# Editing a minibinder against a winged helix-turn-helix regulator

The target was a winged helix-turn-helix transcriptional regulator from Puniceicoccales, possibly one domain of it.

Target sequence: MPFHSHDEFSPEQVALADFARALAHPARIAILTFLQKQGEASCGEIVEALPLAQATVSQHLRAMRGAGLLVAKSCGPRVCYSLDCDNIKSFCHSFQCTLGTAPAGTEHEATSTPSASVPEAALPPAAR

Starting minibinder, 93 residues: HRVTIDEVKDVLEEIKEENKDFKIRIRIGKTDIGKPYIELSLKRRSKERRKYFVFIDEDGEIVVTDSETDKEYELKNLEELRELVLKFLEELQ

Structure prediction before any mutation:
Amino acid sequence: MPFHSHDEFSPEQVALADFARALAHPARIAILTFLQKQGEASCGEIVEALPLAQATVSQHLRAMRGAGLLVAKSCGPRVCYSLDCDNIKSFCHSFQCTLGTAPAGTEHEATSTPSASVPEAALPPAAR
Amino acid sequence: HRVTIDEVKDVLEEIKEENKDFKIRIRIGKTDIGKPYIELSLKRRSKERRKYFVFIDEDGEIVVTDSETDKEYELKNLEELRELVLKFLEELQ
Repeated sequence: MPFHSHDEFSPEQVALADFARALAHPARIAILTFLQKQGEASCGEIVEALPLAQATVSQHLRAMRGAGLLVAKSCGPRVCYSLDCDNIKSFCHSFQCTLGTAPAGTEHEATSTPSASVPEAALPPAAR
Repeated sequence: HRVTIDEVKDVLEEIKEENKDFKIRIRIGKTDIGKPYIELSLKRRSKERRKYFVFIDEDGEIVVTDSETDKEYELKNLEELRELVLKFLEELQ
């Protein structure tokens, strides 16, 4: 079920929630770990390495691509998948900022705010 | 009304009945998260076998995946599904 995307929450809150939802599957974490080590792989190669049926892997890969976790590319006659490292780093950085744990002088943050003084607890999620 | 996996199965069963010259197998399965899919196997008397996975994505579209190549076909409705499968059968000739 998608999170509410309008009026009630910020675009950043919705995006983080959607990203977290996409990760909330052990099979998807296993696929991410495999691709991190391999660099890229076809669905068939992932199926050979993991205790998952091919239809399951195919569906996870599609969902993970749609969520921005993976990039699909032609690999001869087949489709190969790799991590979307830039997008993943952006979401991870956003989580750290939201939690107040982002590194000082963030390595990539171009518009980093000194919002450490804006407590994340000022408006609990349950207010809605 | 979004297309259901049972409606997809019904269309595939119709195609099977209309194309008895082909060996068409239709099997329902579920993924690790309980999401249903169909395994569609198409074969002629020759030894060529083609296998596809068919499921409904989060947006309600029908997705067909070629098990050999990982190529995906996104389909908006059951008519497009029928056209695609008939094209696959023609290619098996």

The site on the target comprised helical residues, including Cys43, Gln54 to Thr56, Ser58 to Arg62 and Arg65; strand residues Arg78, Val79 and Tyr81; and loop residues His25, Leu52, Ala53 and Pro77. All structures and effects on binding were computed, and none was tested experimentally.

Every edit was to the binder. Each mutant was built from the incumbent, the best design so far, and compared with it.

## Aspartate 70 to glycine, lysine 71 to tyrosine, tyrosine 73 to tryptophan

Asp70 hydrogen-bonded to the backbone of target Cys43 and packed against Cys43 and Val79. Its strand neighbor Lys71 grazed Val79, while Tyr73 had no steady contact. Introduced into the starting design, these edits produced a predicted loss in binding.

The binder shifted, and Tyr71 reached target Ser74 and Val79. Gly70 kept only glancing contacts, so losing the aspartate may have loosened this strand.

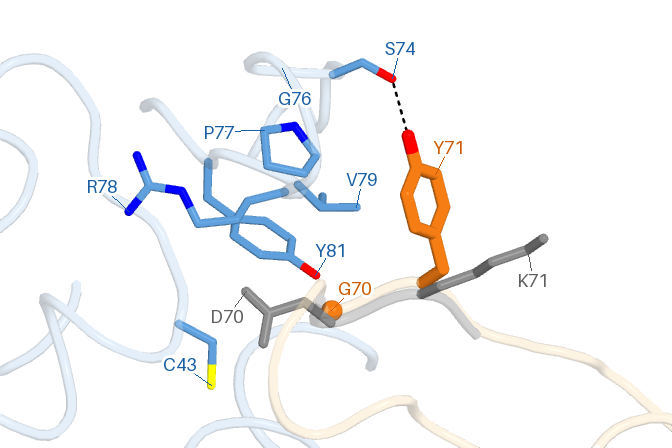
Aspartate 70 to glycine and lysine 71 to tyrosine near target Cys43, Ser74 and Val79, with old side chains gray, new ones orange and target residues blue. Each close-up shows one of several predicted models, with close polar atoms joined by dashes; some don't hold up in repeat predictions, and the text doesn't count them.

## Lysine 51 to glutamate, lysine 71 to tyrosine, phenylalanine 88 to leucine

Of these residues, only Lys71 touched the target, lightly, at Val79. The mutant was modeled as the weaker binder.

Tyr71 packed against target Pro124, outside the main site, and the other new residues made no steady contact. The contacts did not explain the loss.

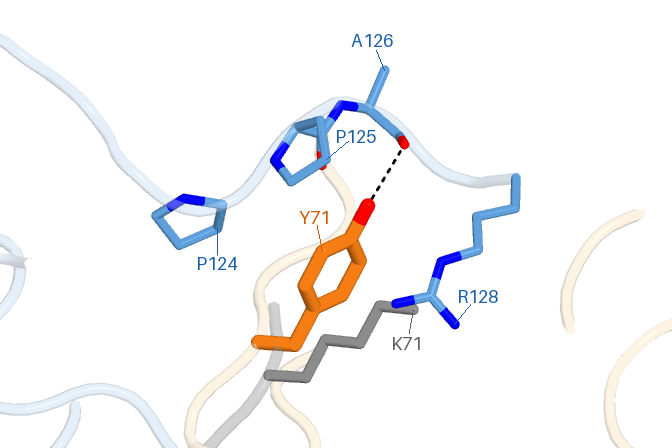
Lysine 71 to tyrosine near target Pro124 and Pro125.

## Threonine 31 to isoleucine, aspartate 57 to proline, glutamate 72 to tyrosine

Thr31 packed against target Thr56, while Asp57 and Glu72 formed salt bridges with target Arg62. The model suggested that the edits left affinity far lower than before.

No reliable complex emerged. Removing acids around Arg62 plausibly contributed, as did placing proline, which lacks an amide hydrogen, in a strand.

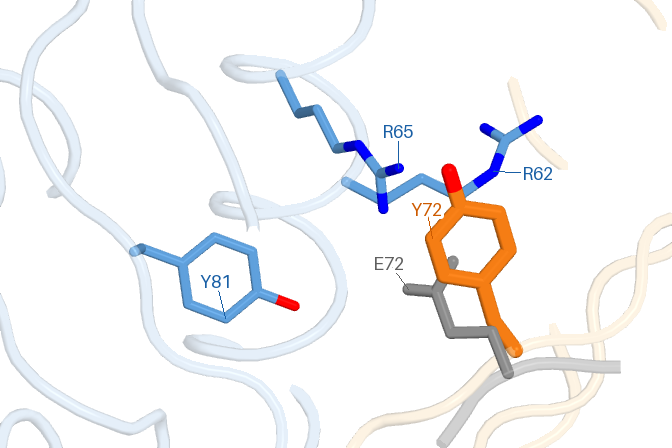
Glutamate 72 to tyrosine near target Arg62 and Arg65.

## Phenylalanine 53 to leucine, phenylalanine 55 to glycine, glutamate 72 to aspartate

Phe53 lay against target Gln54 and Ala55, and Phe55 against Gln59 and Arg62; Glu72 paired with Arg62. Carrying these edits, the mutant was expected to bind far more weakly.

Its placement was uncertain. Losing both rings probably stripped packing surface from the binder's sheet, and glycine may have destabilized the strand.

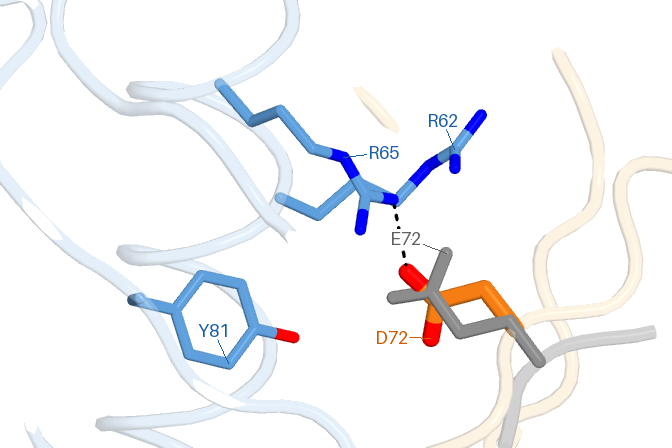
Glutamate 72 to aspartate near target Arg62 and Arg65.

## Valine 63 to aspartate, glutamate 68 to tyrosine, threonine 69 to glutamine

Val63 packed against target Arg62. In a binder loop, Glu68 brushed target Arg78, and Thr69 shared a backbone hydrogen bond with Val79. The predicted interface was far worse than the incumbent's.

The model could not dock the mutant confidently. Aspartate suits strands poorly and may have spoiled Val63's packing, although the loop edits could also have been responsible.

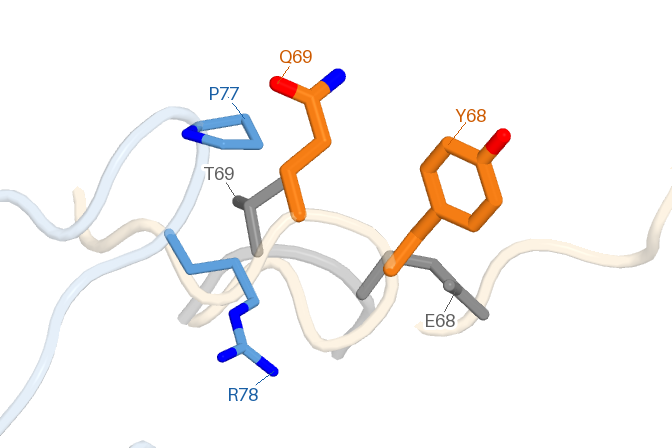
Threonine 69 to glutamine and glutamate 68 to tyrosine near target Pro77 and Arg78.

## Threonine 31 to asparagine, lysine 35 to valine, aspartate 57 to serine

Thr31 rested on target Thr56, Lys35 skimmed Gln59, and Asp57 paired with Arg62. Together, the edits reduced computed binding.

The binder moved: Asn31 hydrogen-bonded to target Ser74 and the Gly76 backbone, and Val35 packed against Ser74. These contacts apparently failed to repay the lost salt bridge at position 57 and Asp70's lost bond to target Cys43.

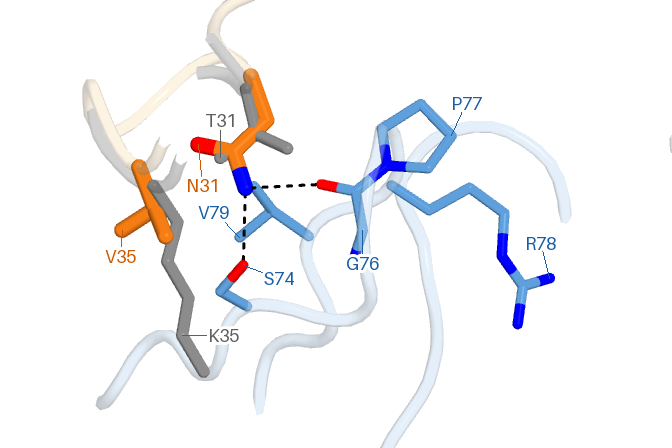
Threonine 31 to asparagine and lysine 35 to valine near target Ser74, Gly76 and Pro77, with the old binder laid onto the new pose.

## Isoleucine 33 to aspartate, glutamate 58 to aspartate, tyrosine 73 to tryptophan

The loop residue Ile33 packed against target His25. Glu58 grazed target Ala63, and Tyr73 had no steady partner. This mutant was predicted to be much the stronger binder and became the incumbent.

Asp33 kept the packing and hydrogen-bonded to target His25 and His60. Neighboring Asp32 gave up His60 for bonds to target Thr56 and the Ala53 backbone, while Asp70 lost its Cys43 bond and Val79 packing. Neither Asp58 nor Trp73 made steady contact, so the loop's new polar network was the likeliest explanation, though no mutant isolated it.

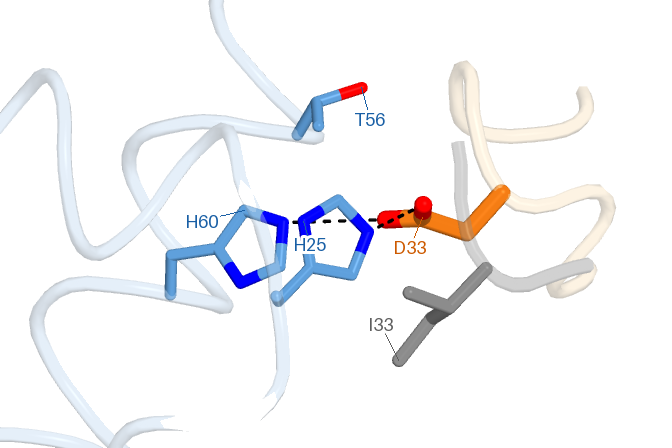
Isoleucine 33 to aspartate near target His25, Thr56 and His60.

## Lysine 71 to tyrosine, leucine 84 to isoleucine, lysine 87 to alanine

Lys71 lightly touched target Pro77 and Val79; the helical Leu84 and Lys87 had no steady contacts. The model put affinity far below the incumbent's.

Tyr71 hydrogen-bonded to target Ser74 and packed against Val79 and Pro124, and the binder shifted. As in the earlier Tyr71 mutants, the ring found contacts without evident benefit, perhaps because they lay at or beyond the site's edge.

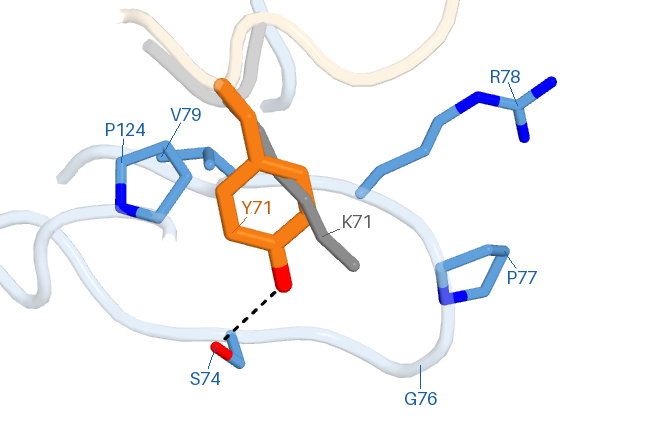
Lysine 71 to tyrosine near target Ser74, Val79 and Pro124.

## Aspartate 21 to glutamate, serine 67 to alanine, leucine 84 to isoleucine

Only Ser67, in a loop, held the target, through a backbone hydrogen bond to Gln54. The mutant was predicted to bind about as well as the incumbent, which was retained.

Ala67 kept the bond, which needed no side-chain hydroxyl. Glu21 and Ile84 stayed out of steady contact.

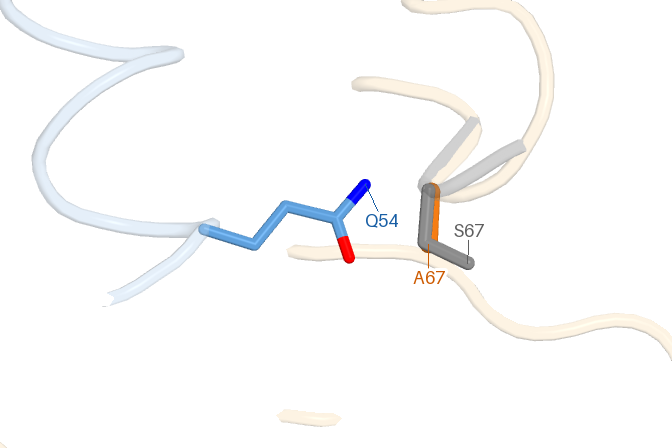
Serine 67 to alanine near target Gln54.

## Aspartate 32 to tyrosine, aspartate 33 to glutamate, glutamate 68 to aspartate

Asp32 engaged target Leu52, Ala53 and Thr56, Asp33 bonded to both histidines, and Glu68 brushed Gln54 and Arg78. The modeled interface was far poorer than the incumbent's.

No dependable pose remained. A bulky ring and a longer acid probably could not reproduce the aspartates' close hydrogen bonding.

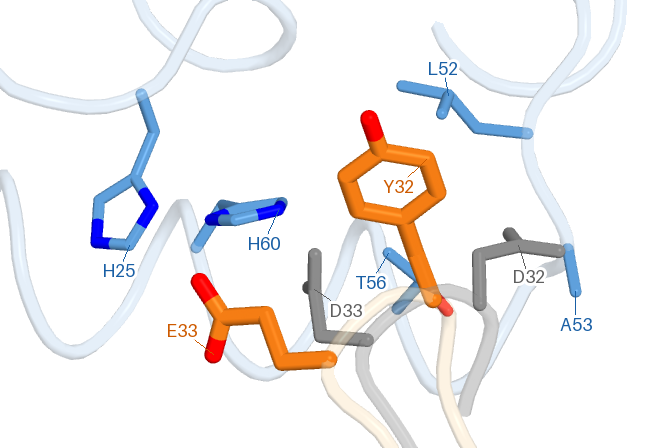
Aspartate 32 to tyrosine and aspartate 33 to glutamate near target His25, Ala53, Thr56 and His60.

## Aspartate 32 to arginine, glutamate 68 to tyrosine, glutamate 74 to glutamine

Asp32 hydrogen-bonded to target Ala53 and Thr56, Glu68 lay near Arg78, and Glu74 formed a salt bridge with Arg62. The edits produced a large predicted loss in binding.

The arrangement of the complex became uncertain. Every edit removed a negative charge facing an arginine-rich site, and Arg32 probably fitted the aspartate's niche poorly.

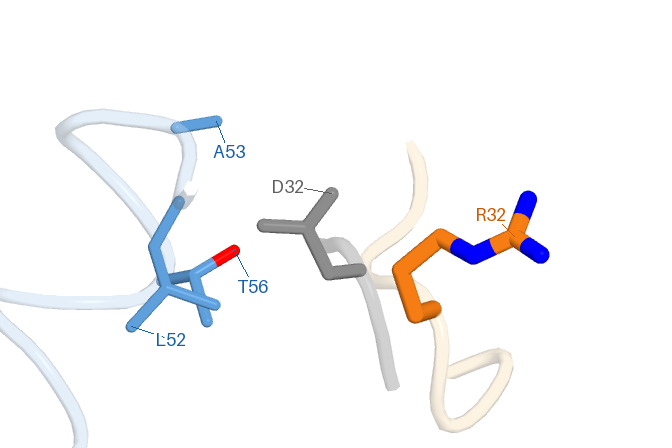
Aspartate 32 to arginine near target Leu52, Ala53 and Thr56, with the mutant laid onto the earlier design's pose.

## Phenylalanine 55 to serine, aspartate 57 to tyrosine, serine 67 to threonine

Phe55 packed against target Gln59 and Arg62, Asp57 paired with Arg62, and Ser67's backbone bonded to Gln54. The mutant was computed to be neither clearly stronger nor weaker, and the incumbent stayed.

Ser55 hydrogen-bonded to Gln59, Tyr57 packed against Arg62, and Thr67 kept the backbone bond. Binder Glu61 gained a salt bridge to Arg62, so replacement contacts seemingly balanced those lost.

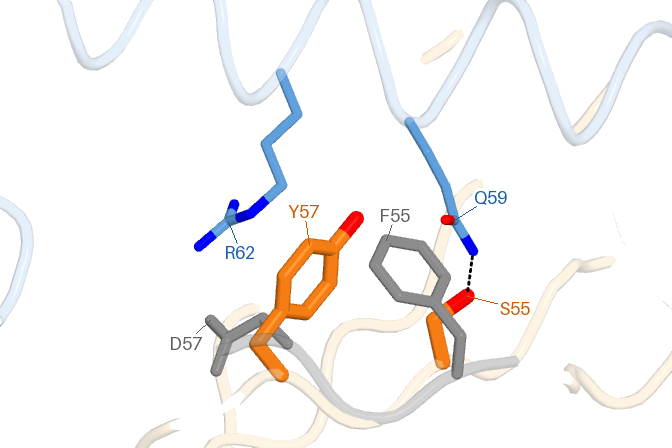
Phenylalanine 55 to serine and aspartate 57 to tyrosine near target Gln59 and Arg62.

## Tyrosine 37 to glutamine, serine 67 to glutamate, glutamate 68 to lysine

From its strand, Tyr37 covered target Ala55. Ser67 bonded to Gln54, and Glu68 skimmed Gln54 and Arg78. The model suggested a steep fall in affinity.

It offered no trustworthy placement. Glutamine may have covered the alanine's methyl group poorly, and Lys68 may have repelled Arg78.

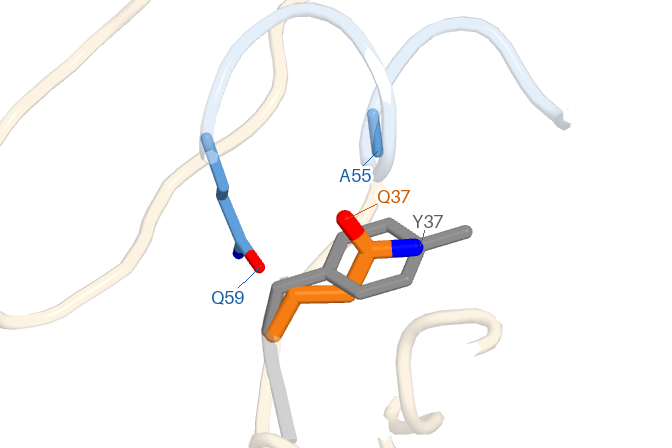
Tyrosine 37 to glutamine near target Ala55 and Gln59.

## Threonine 65 to valine, serine 67 to alanine, glutamate 72 to aspartate

Thr65, in a strand, grazed target Ser58. Ser67 bonded to Gln54, and Glu72 formed salt bridges with Arg62 and Arg65. Carrying these edits, the mutant was predicted to bind more strongly and became the incumbent.

Asp72 kept both salt bridges, Ala67 kept the backbone bond, and Val65 still only grazed Ser58, so the contacts left the gain unexplained. The shorter acid may have paired with less loss of flexibility, though it had also appeared in an earlier losing mutant that lacked Phe53 and Phe55.

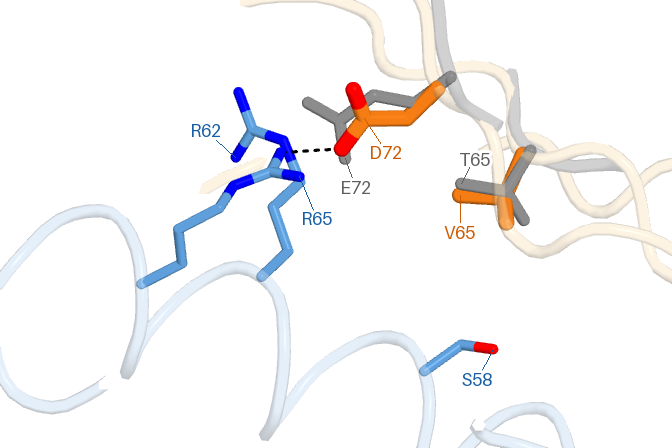
Glutamate 72 to aspartate and threonine 65 to valine near target Ser58, Arg62 and Arg65.

## Aspartate 32 to serine, aspartate 70 to isoleucine, glutamate 74 to aspartate

Asp32 held target Ala53 and Thr56. Asp70 now hydrogen-bonded to target Ser58 and Tyr81, and Glu74 paired with Arg62. The interface was predicted to be much worse than the incumbent's.

The binder could not be placed with confidence. Isoleucine could not replace Asp70's side-chain bonds, and Ser32 and Asp74 may have fallen short of their partners.

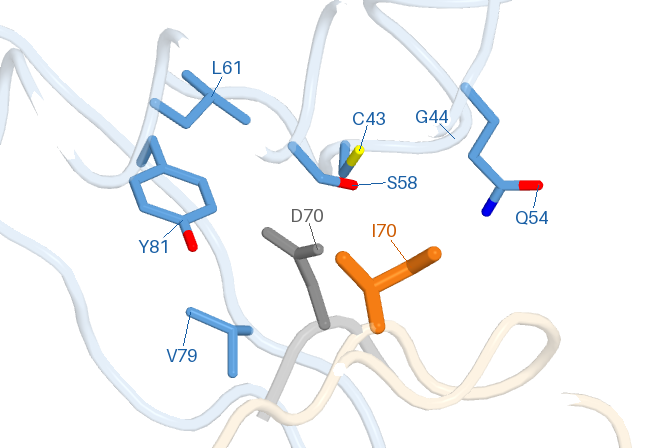
Aspartate 70 to isoleucine near target Cys43, Ser58 and Tyr81.

## Phenylalanine 55 to leucine, lysine 71 to isoleucine, aspartate 72 to glutamate

Phe55 packed against target Gln59, Lys71 brushed Val79, and Asp72 bridged Arg62 and Arg65. These edits sharply lowered computed binding.

Leu55 lost steady contact, Ile71 made only light contacts, and Glu72 paired with Arg62 alone. Asp32 also lost contacts with target Leu52, Ala53 and Thr56. Leucine offered neither phenylalanine's broad face nor serine's hydrogen bond, which may have unsettled the wider interface.

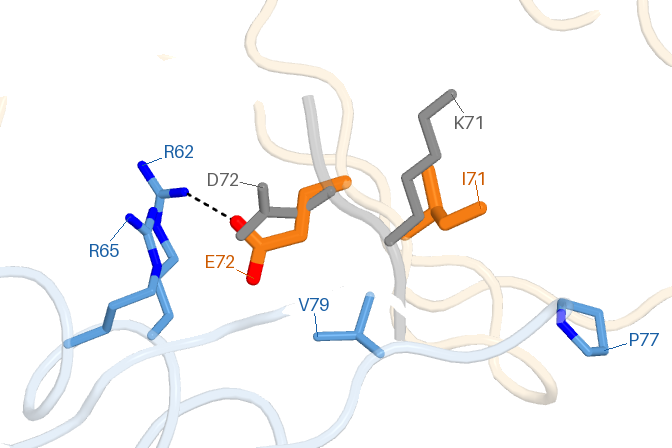
Aspartate 72 to glutamate and lysine 71 to isoleucine near target Arg62, Arg65, Pro77 and Val79.

## The final design and what the target wanted

The best design carried Asp33, Asp58 and Trp73 from one mutant and Val65, Ala67 and Asp72 from another. Its interface was modeled confidently, and its predicted binding far exceeded that of the starting design.

Final sequence: HRVTIDEVKDVLEEIKEENKDFKIRIRIGKTDDGKPYIELSLKRRSKERRKYFVFIDDDGEIVVVDAETDKDWELKNLEELRELVLKFLEELQ

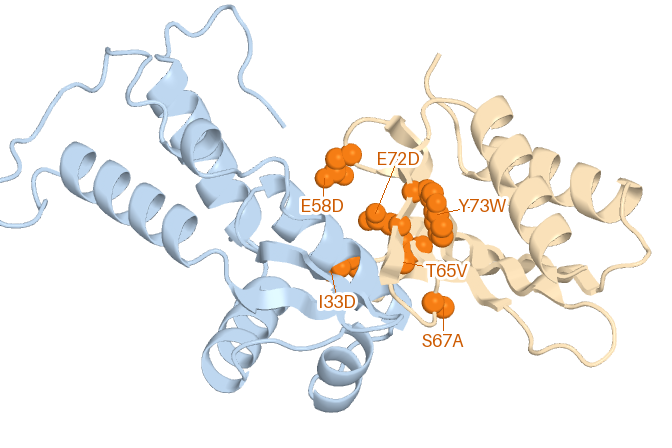
The final complex, with the target pale blue, the binder pale orange and side chains differing from the start as orange spheres.

Because edits came in groups, preferences at single positions remained inferences. The predictions favored short acids at binder positions 32 and 33, facing target Ala53, Thr56, His25 and His60. They also favored Asp70 against target Ser58 and Tyr81, and acids at 57, 72 and 74 around target Arg62, with Asp72 also reaching Arg65.

Binder Tyr37, Phe53, Phe55 and Val63 supplied packing against the target's helical surface, although serine at 55 with tyrosine at 57 was tolerated. The loop from 67 to 69 made backbone bonds to target Gln54 and Val79; it accepted serine, alanine or threonine at 67, while Glu68 finally paired with target Arg78.

The predictions argued against replacing Asp32 or Asp70, putting tyrosine at 71, and removing acids or aromatic rings from the interface without compensating contacts.